Engineer: The target is an antitoxin Xre/MbcA/ParS-like toxin-binding domain-containing protein from Gammaproteobacteria: MAQHNKSEVTLEALEAEIADLIDDPALREEWLNTKIPILESKTPKSYFHTPSDRTRLMQVVLEMKFGEIA

The starting nanobody, numbered sequentially along its chain, is: QVQLVESGGGSVQAGGSLRLSCAASGTTSSIYTMGWFRQAPGKEREGVAALKTSNGRTYYADSVKGRFTVSLDNAKNTVYLQMNSLKPEDTALYYCAALSPAVGYFFRADSYDYWGQGTQVTVSA

Folding the sequences together gives this model.
């Protein structure tokens, strides 16, 4: 792929996909702060900080919505 | 407690159309997502379409995009699956399912808490 033009997963894009997945704000915040096994028993919120972590979390979110996308 | 009852299955020639219905009763206000699944003999149950009840957003498996449409009639507590341009490979037992928790995998059967009995769709060449 073209490395210089490949979009990274922005926090805004990630947050939008999470809000689409869980549209109740209270349940969403609870999920964001719950350790889950597929994320190495870390919280989804801990994946917000680096582009590579956001890419990993985005893959999980998209798999939850659409299945085998990652 | 939620109960789901499917109807509308039957036999049709390839290229034809069918509309499946899924009537929901009981504590339906606790349902966040409605899904349609199908299972052909000897195959795993696979997700076909899903609809979020809060905002009406729909999701489709690639194999049915552009041919199937899921919709919700809130007044009747009924979800529909309009199936157009049917192919023999669409032959399967079709199930309606309800996802009670707000968090889950839309196309994985093990995320869904409530299931209907299924309705058979048979598409002949």
């Amino acid at each position: 792929m073209a490395q210089h033009n490949k979009s990274e997963v922005t926090l805004e894009a990630l947050e939008a996909e999470i809000a689409d997945l869980i549209d109740d704000p209270a349940l969403r915040e609870e999920w964001l702060n719950t350790k889950i096994p597929i994320l190495e028993s870390k919280t989804p919120k801990s994946y917000f900080h680096t582009p590579s972590d956001r890419t990993r979390l985005m893959q999980v979110v998209l798999e939850m919505k659409f299945g085998e996308i990652a | 407690q939620v109960q789901l009852v499917e109807s509308g299955g039957g036999s049709v020639q390839a290229g034809g159309s069918l509309r499946l219905s899924c009537a929901a009763s009981g504590t339906t206000s606790s349902i966040y997502t409605m899904g349609w699944f199908r299972q052909a003999p000897g195959k795993e149950r696979e997700g076909v379409a899903a609809l979020k009840t809060s905002n009406g957003r729909t999701y489709y498996a690639d194999s049915v995009k552009g041919r199937f449409t899921v919709s919700l009639d809130n007044a009747k507590n009924t979800v529909y699956l309009q199936m157009n341009s049917l192919k023999p490979e669409d032959t399967a037992l079709y199930y309606c399912a309800a996802l009670s928790p707000a968090v889950g995998y839309f196309f994985r059967a093990d995320s869904y808490d409530y299931w209907g009995q299924g309705t058979q769709v048979t598409v002949s060449a």

Analyst: Every structure and binding change here is a computed prediction, not a measurement.

Engineer: What does L99M/P101R/D110S do? These CDR3 residues have no steady contact with the target.

Analyst: The variant outperforms the starting design in silico and becomes the current lead. The new residues make no lasting contact either, so any effect is presumably indirect, perhaps through loop shape or charge.

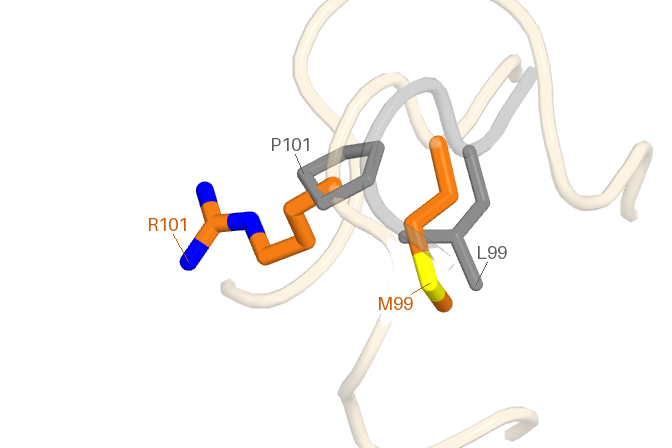
L99M and P101R, with old side chains gray and new ones orange; target residues, blue in these close-ups, are too distant to be drawn. Here and below, any dashes link polar atoms that lie close in one sampled model; only those that persist from model to model count as bonds in the text.

Engineer: Next is A102S/F106Y in CDR3. A102 rests on target L27, while F106 sits against target L21 and K65 and forms a backbone hydrogen bond with M64.

Analyst: It underperforms in silico, so the current lead stays. S102 and Y106 keep the same partners, and the added hydroxyls find no hydrogen bond to the target. The contacts don't clearly explain the decline.

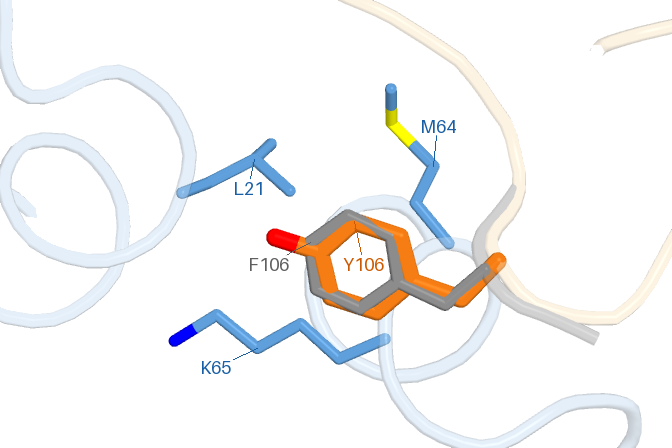
F106Y with target L21, M64 and K65.

Engineer: And Y32S/Y105E? In CDR1, Y32 touches target L27; in CDR3, Y105 lies against target E63 and M64.

Analyst: This underperforms badly in silico, with no reliable placement on the target. Both aromatic rings are gone, and a glutamate near target E63 may be repelled, but the effects can't be separated.

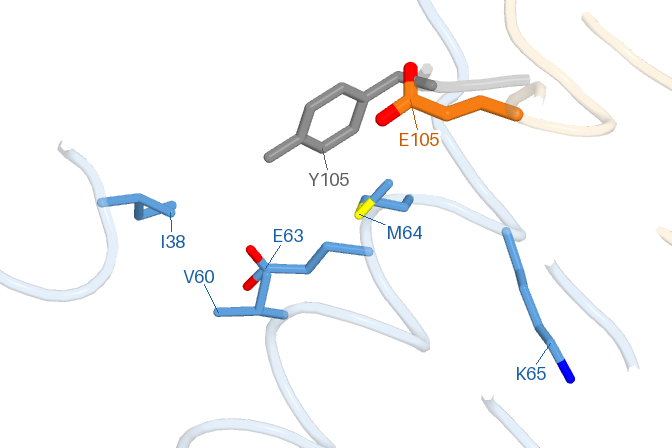
Y105E with target I38, V60, E63, M64 and K65.

Engineer: What about S54D/Y105I? S54, in CDR2, hydrogen-bonds to target D23, and Y105 meets target E63 and M64.

Analyst: In silico it falls far below the current lead, and the binding geometry is uncertain. Aspartate would face another acid in target D23, while branched isoleucine may fit less well than a flat ring. Either could be responsible.

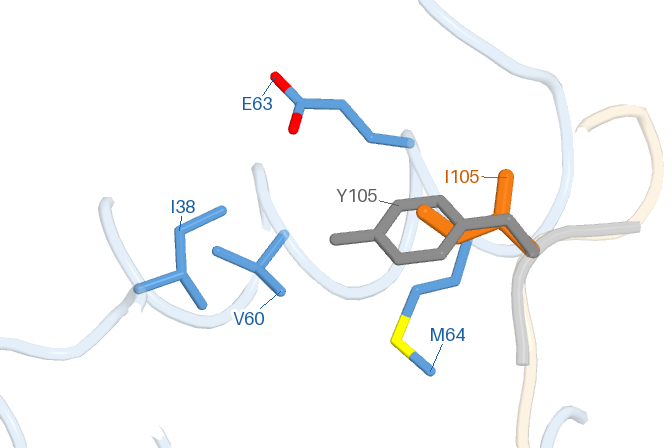
Y105I, overlaid on the earlier pose, with target I38, V60, E63 and M64.

Engineer: Consider K52R/Y59H/F106Y. In CDR2, K52 forms a salt bridge with target D23 and hydrogen-bonds to the D20 and L21 backbone; Y59 hydrogen-bonds to target D20 and touches K65 and F66. F106 contacts target L21, M64 and K65.

Analyst: The combination underperforms heavily in silico. No dependable complex emerges, so there are no contacts to explain why such conservative mutations fare this way together.

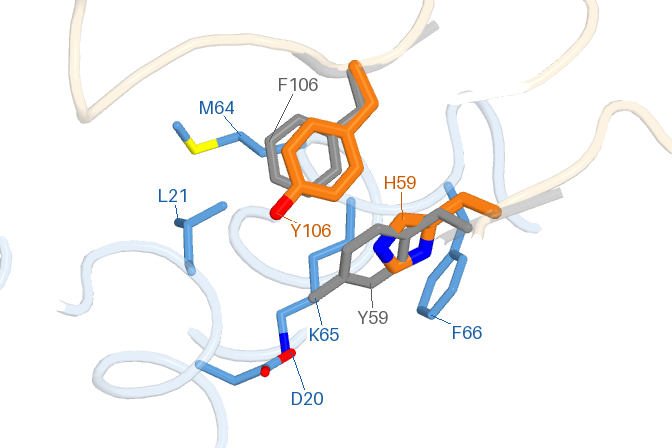
F106Y and Y59H with target D20, L21, M64, K65 and F66.

Engineer: How about T33I/Y59H/F106Y? T33, in CDR1, has no stable target contact, and Y59 and F106 start with the partners just described.

Analyst: This one outperforms in silico and takes over as the current lead. The pose shifts. Y106 hydrogen-bonds to target D20 through both that residue's side chain and its backbone, lies against D20, K65 and F66, and pairs backbones with K65. H59 keeps the hydrogen bond to D20 and the contact with F66. Binder K52 gains a salt bridge to D20 but loses its bond to L21, Y32 moves to target D23, and target L27 is released.

Richer bonding around D20 plausibly drives the gain. I33 makes no steady contact, yet it may matter, since the same pair fared poorly with K52R in place of T33I.

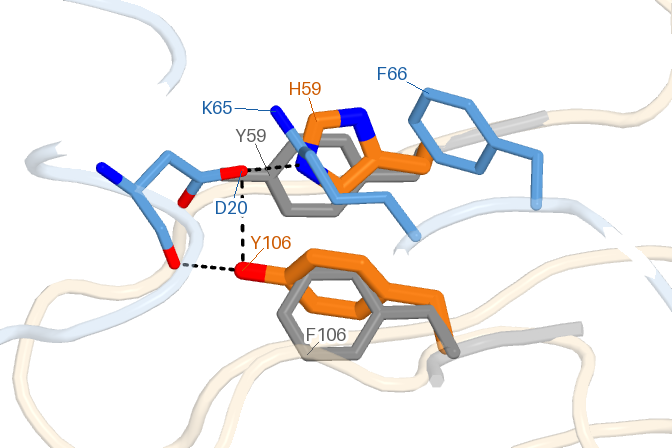
F106Y and Y59H, with the old binder overlaid on the new pose, beside target D20, K65 and F66.

Engineer: Then K52R/A102S? K52 now bridges target D20 and D23 and hydrogen-bonds to the D20 backbone. A102 has no regular partner.

Analyst: The variant outperforms in silico, and both mutations join the current lead. R52 keeps the lysine's contacts, and S102 only grazes target L21 and D23. Binder Y32 lets go of target D23, and Y105 of target L21. Arginine's broad charged group may span the acids better, though the contacts show no clear gain. Both mutations appeared earlier in losing variants, so context seems to matter.

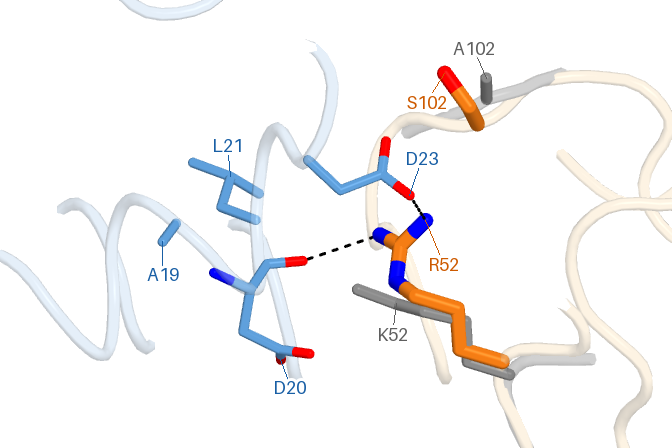
K52R and A102S with target A19, D20, L21 and D23.

Engineer: What happens with G104L/Y106Q? G104, in CDR3, makes a backbone hydrogen bond with target L21, and Y106 engages target D20, K65 and F66.

Analyst: It underperforms by a wide margin in silico and finds no convincing pose. Leucine may crowd the close backbone approach that glycine allows, and glutamine can hydrogen-bond but lacks tyrosine's ring.

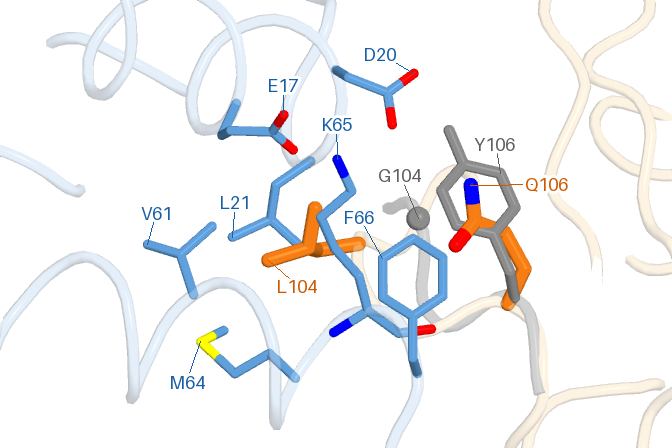
G104L and Y106Q, overlaid on the earlier pose, with target E17, D20, L21, V61, M64, K65 and F66.

Engineer: Take R57K/Y106E/R108F. R57, in CDR2, forms a salt bridge with target D20, which Y106 also binds. R108, in CDR3, just brushes target M64, G67 and I69.

Analyst: The result is severe underperformance in silico, without a trustworthy complex. Lysine preserves the charge at 57, but E106 would put an acid beside target D20. That is a likely problem, though it isn't isolated.

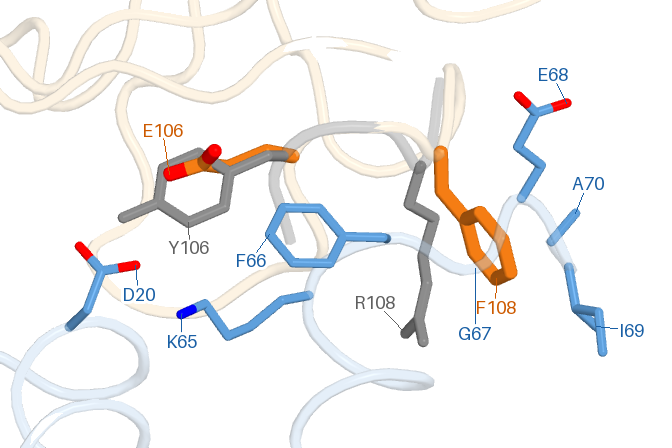
R108F and Y106E, overlaid on the earlier pose, with target D20 and K65 through A70.

Engineer: And V103F/Y106Q/R108L, all in CDR3? V103 leans on target L21, Y106 links D20 to K65 and F66, and R108 is marginal.

Analyst: Against the current lead, it underperforms sharply in silico and has no settled position. Losing the tyrosine is again a suspect, and phenylalanine may be too bulky at 103.

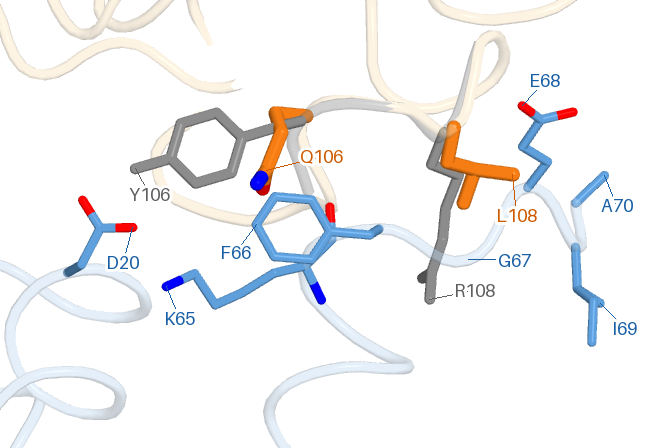
Y106Q and R108L, overlaid on the earlier pose, with target D20 and K65 through A70.

Engineer: What of Y105F/R108Y? Y105 rests on target M64, and R108 skims target M64, G67 and I69.

Analyst: It performs about evenly in silico, so the current lead is kept. F105 touches target L21 and M64. Y108 hydrogen-bonds to the backbone of target E63 and G67 and lies along M64, K65 and G67, while binder S102 gains a hydrogen bond to target D23. The extra contacts bring no predicted benefit, but the hydroxyl at 105 and the charge at 108 look dispensable in this pairing.

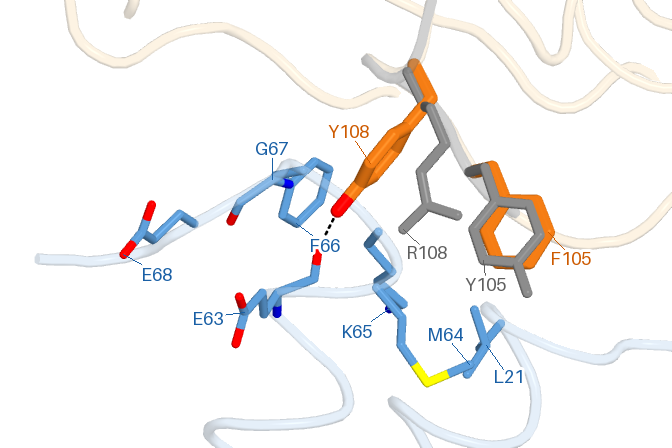
R108Y and Y105F with target L21 and E63 through E68.

Engineer: Next, R52M/S102W/Y106I. R52 bridges target D20 and D23, S102 sits lightly by L21 and D23, and Y106 contacts D20, K65 and F66.

Analyst: In silico this underperforms drastically, leaving the pose unresolved. Methionine cannot form salt bridges, isoleucine has no hydroxyl to offer target D20, and tryptophan may not fit. Any of these could contribute.

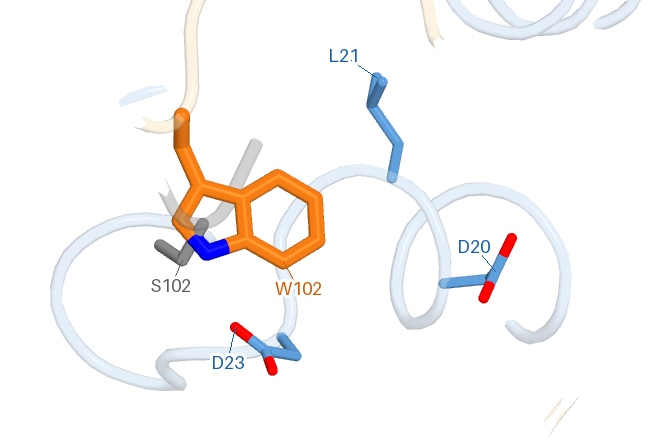
S102W, overlaid on the earlier pose, with target D20, L21 and D23.

Engineer: How does Y105F/F107L fare? Y105 touches target M64. Its CDR3 neighbor F107 lies against target F66 and pairs backbones with K65.

Analyst: It underperforms greatly in silico, with no credible docked arrangement. Because Y105F was tolerated alongside R108Y, suspicion falls on F107L. Leucine may be a poor substitute for an aromatic ring against target F66.

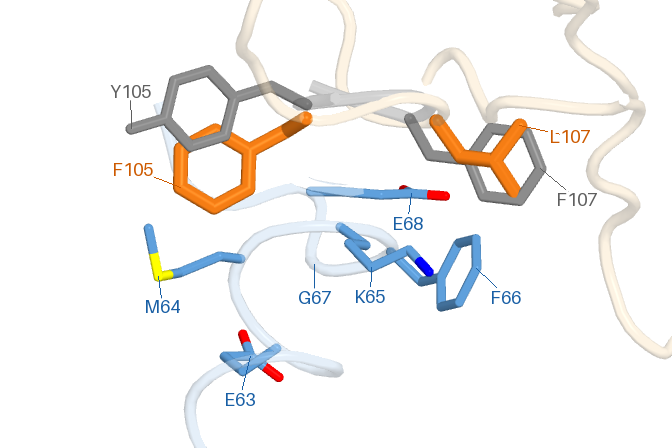
Y105F and F107L, overlaid on the earlier pose, with target E63 through E68.

Engineer: What about H59Y/V103I/Y106F, which restores the starting residues at 59 and 106? H59 contacts target D20 and F66, V103 touches L21, and Y106 engages D20, K65 and F66.

Analyst: The variant underperforms by a long way in silico, and the pose moves back toward the starting one. Y59 bonds to the target D20 backbone and touches K65 and F66, while I103 meets target I22 and W31. F106 leaves D20 and F66, touches L21 and pairs backbones with M64. Binder R52 loses its D20 salt bridge, and G104 and F107 lose their backbone bonds. Renewed contacts with target L27 and E63 apparently don't compensate.

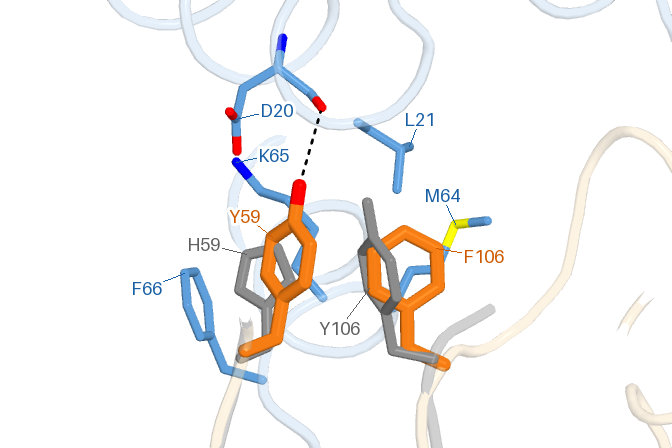
Y106F and H59Y, with the old binder overlaid on the new pose, beside target D20, L21, M64, K65 and F66.

Engineer: And H59Y/V103I/Y106G, starting from those same contacts?

Analyst: It also underperforms steeply in silico, this time with no reliable pose. Only position 106 differs from the previous variant, which suggests that a side chain there helps seat the loop. Glycine removes that packing and adds flexibility.

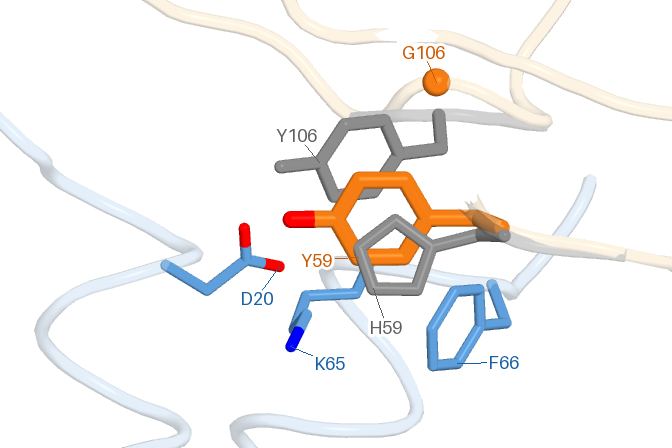
Y106G and H59Y, overlaid on the earlier pose, with target D20, K65 and F66.

Engineer: Consider R52K/H59Y/Y106L. All three current residues hydrogen-bond to target D20; R52 also reaches D23, while H59 and Y106 touch F66.

Analyst: This substantially underperforms the current lead in silico, in a shifted pose. K52 keeps the salt bridge to target D23 but not to D20. Y59 still hydrogen-bonds to D20, whereas L106 only touches K65 and pairs backbones with M64. Binder G104 and F107 again lose their backbone bonds, suggesting that the loop's alignment depends on the residues around target D20.

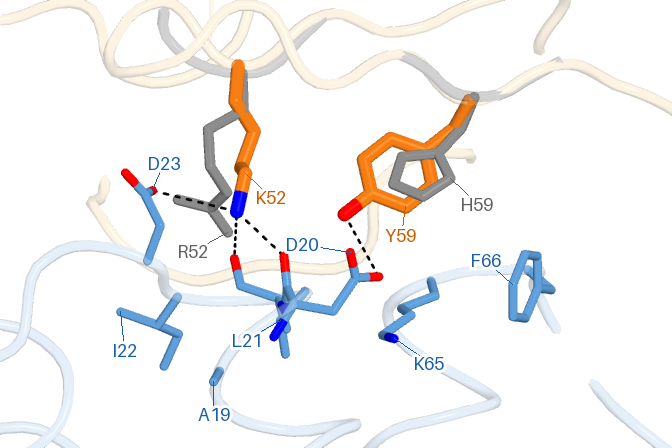
R52K and H59Y, with the old binder overlaid on the new pose, beside target A19 through D23, K65 and F66.

Engineer: What does R52H/G104D/F107L do? R52 bridges target D20 and D23, G104 bonds to the L21 backbone, and F107 contacts K65 and F66.

Analyst: It underperforms markedly in silico, and its placement is uncertain. Histidine is shorter than arginine and mostly neutral, aspartate brings negative charge toward an acidic patch, and the ring against target F66 is lost. The blame can't be divided.

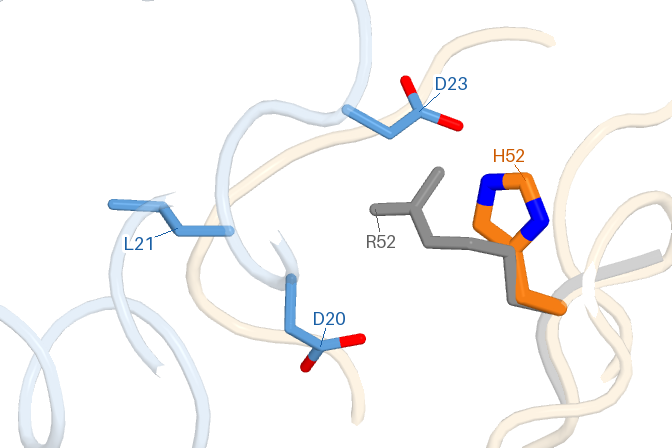
R52H, overlaid on the earlier pose, with target D20, L21 and D23.

Engineer: Which design comes out best overall?

Analyst: The one carrying T33I/K52R/Y59H/L99M/P101R/A102S/F106Y/D110S. It far outperforms the start in silico, though its predicted interface is only moderately confident. Its sequence is: QVQLVESGGGSVQAGGSLRLSCAASGTTSSIYIMGWFRQAPGKEREGVAALRTSNGRTHYADSVKGRFTVSLDNAKNTVYLQMNSLKPEDTALYYCAAMSRSVGYYFRASSYDYWGQGTQVTVSA

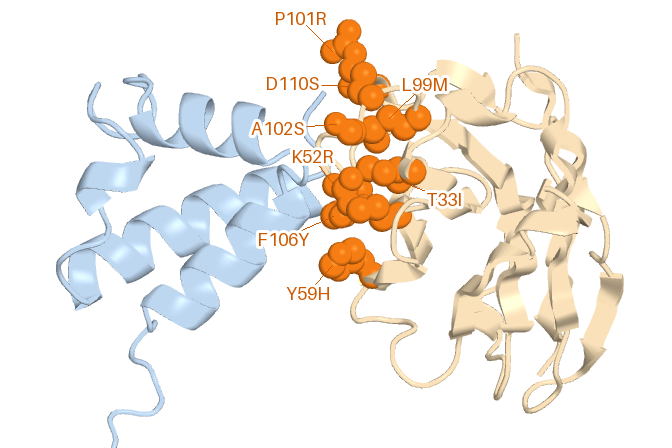
The final complex, with the target pale blue, the binder pale orange and side chains that differ from the start as orange spheres.

Engineer: So what does this target want from a binder?

Analyst: The predictions favor surrounding the target's helical D20 with positive charges and hydrogen-bond donors. On the binder, that means arginine at 52, which also reaches target D23 in a loop, arginine at 57, histidine at 59 and tyrosine at 106. That tyrosine offers both a hydroxyl for D20 and a ring against target K65 and F66.

They also favor a close-fitting CDR3: compact valine at 103 against target L21, glycine at 104 bonded to the L21 backbone, an aromatic ring at 105 on target M64, and phenylalanine at 107 against F66, with its backbone paired to K65. Position 108 appears less demanding.

The predictions argue against acids near target D20, D23 or E63, losing the charge at 52, bulk at 102 through 104, and replacing Y106 or F107. Since mutations always came in groups, these preferences are inferred from combinations and may depend on neighboring residues.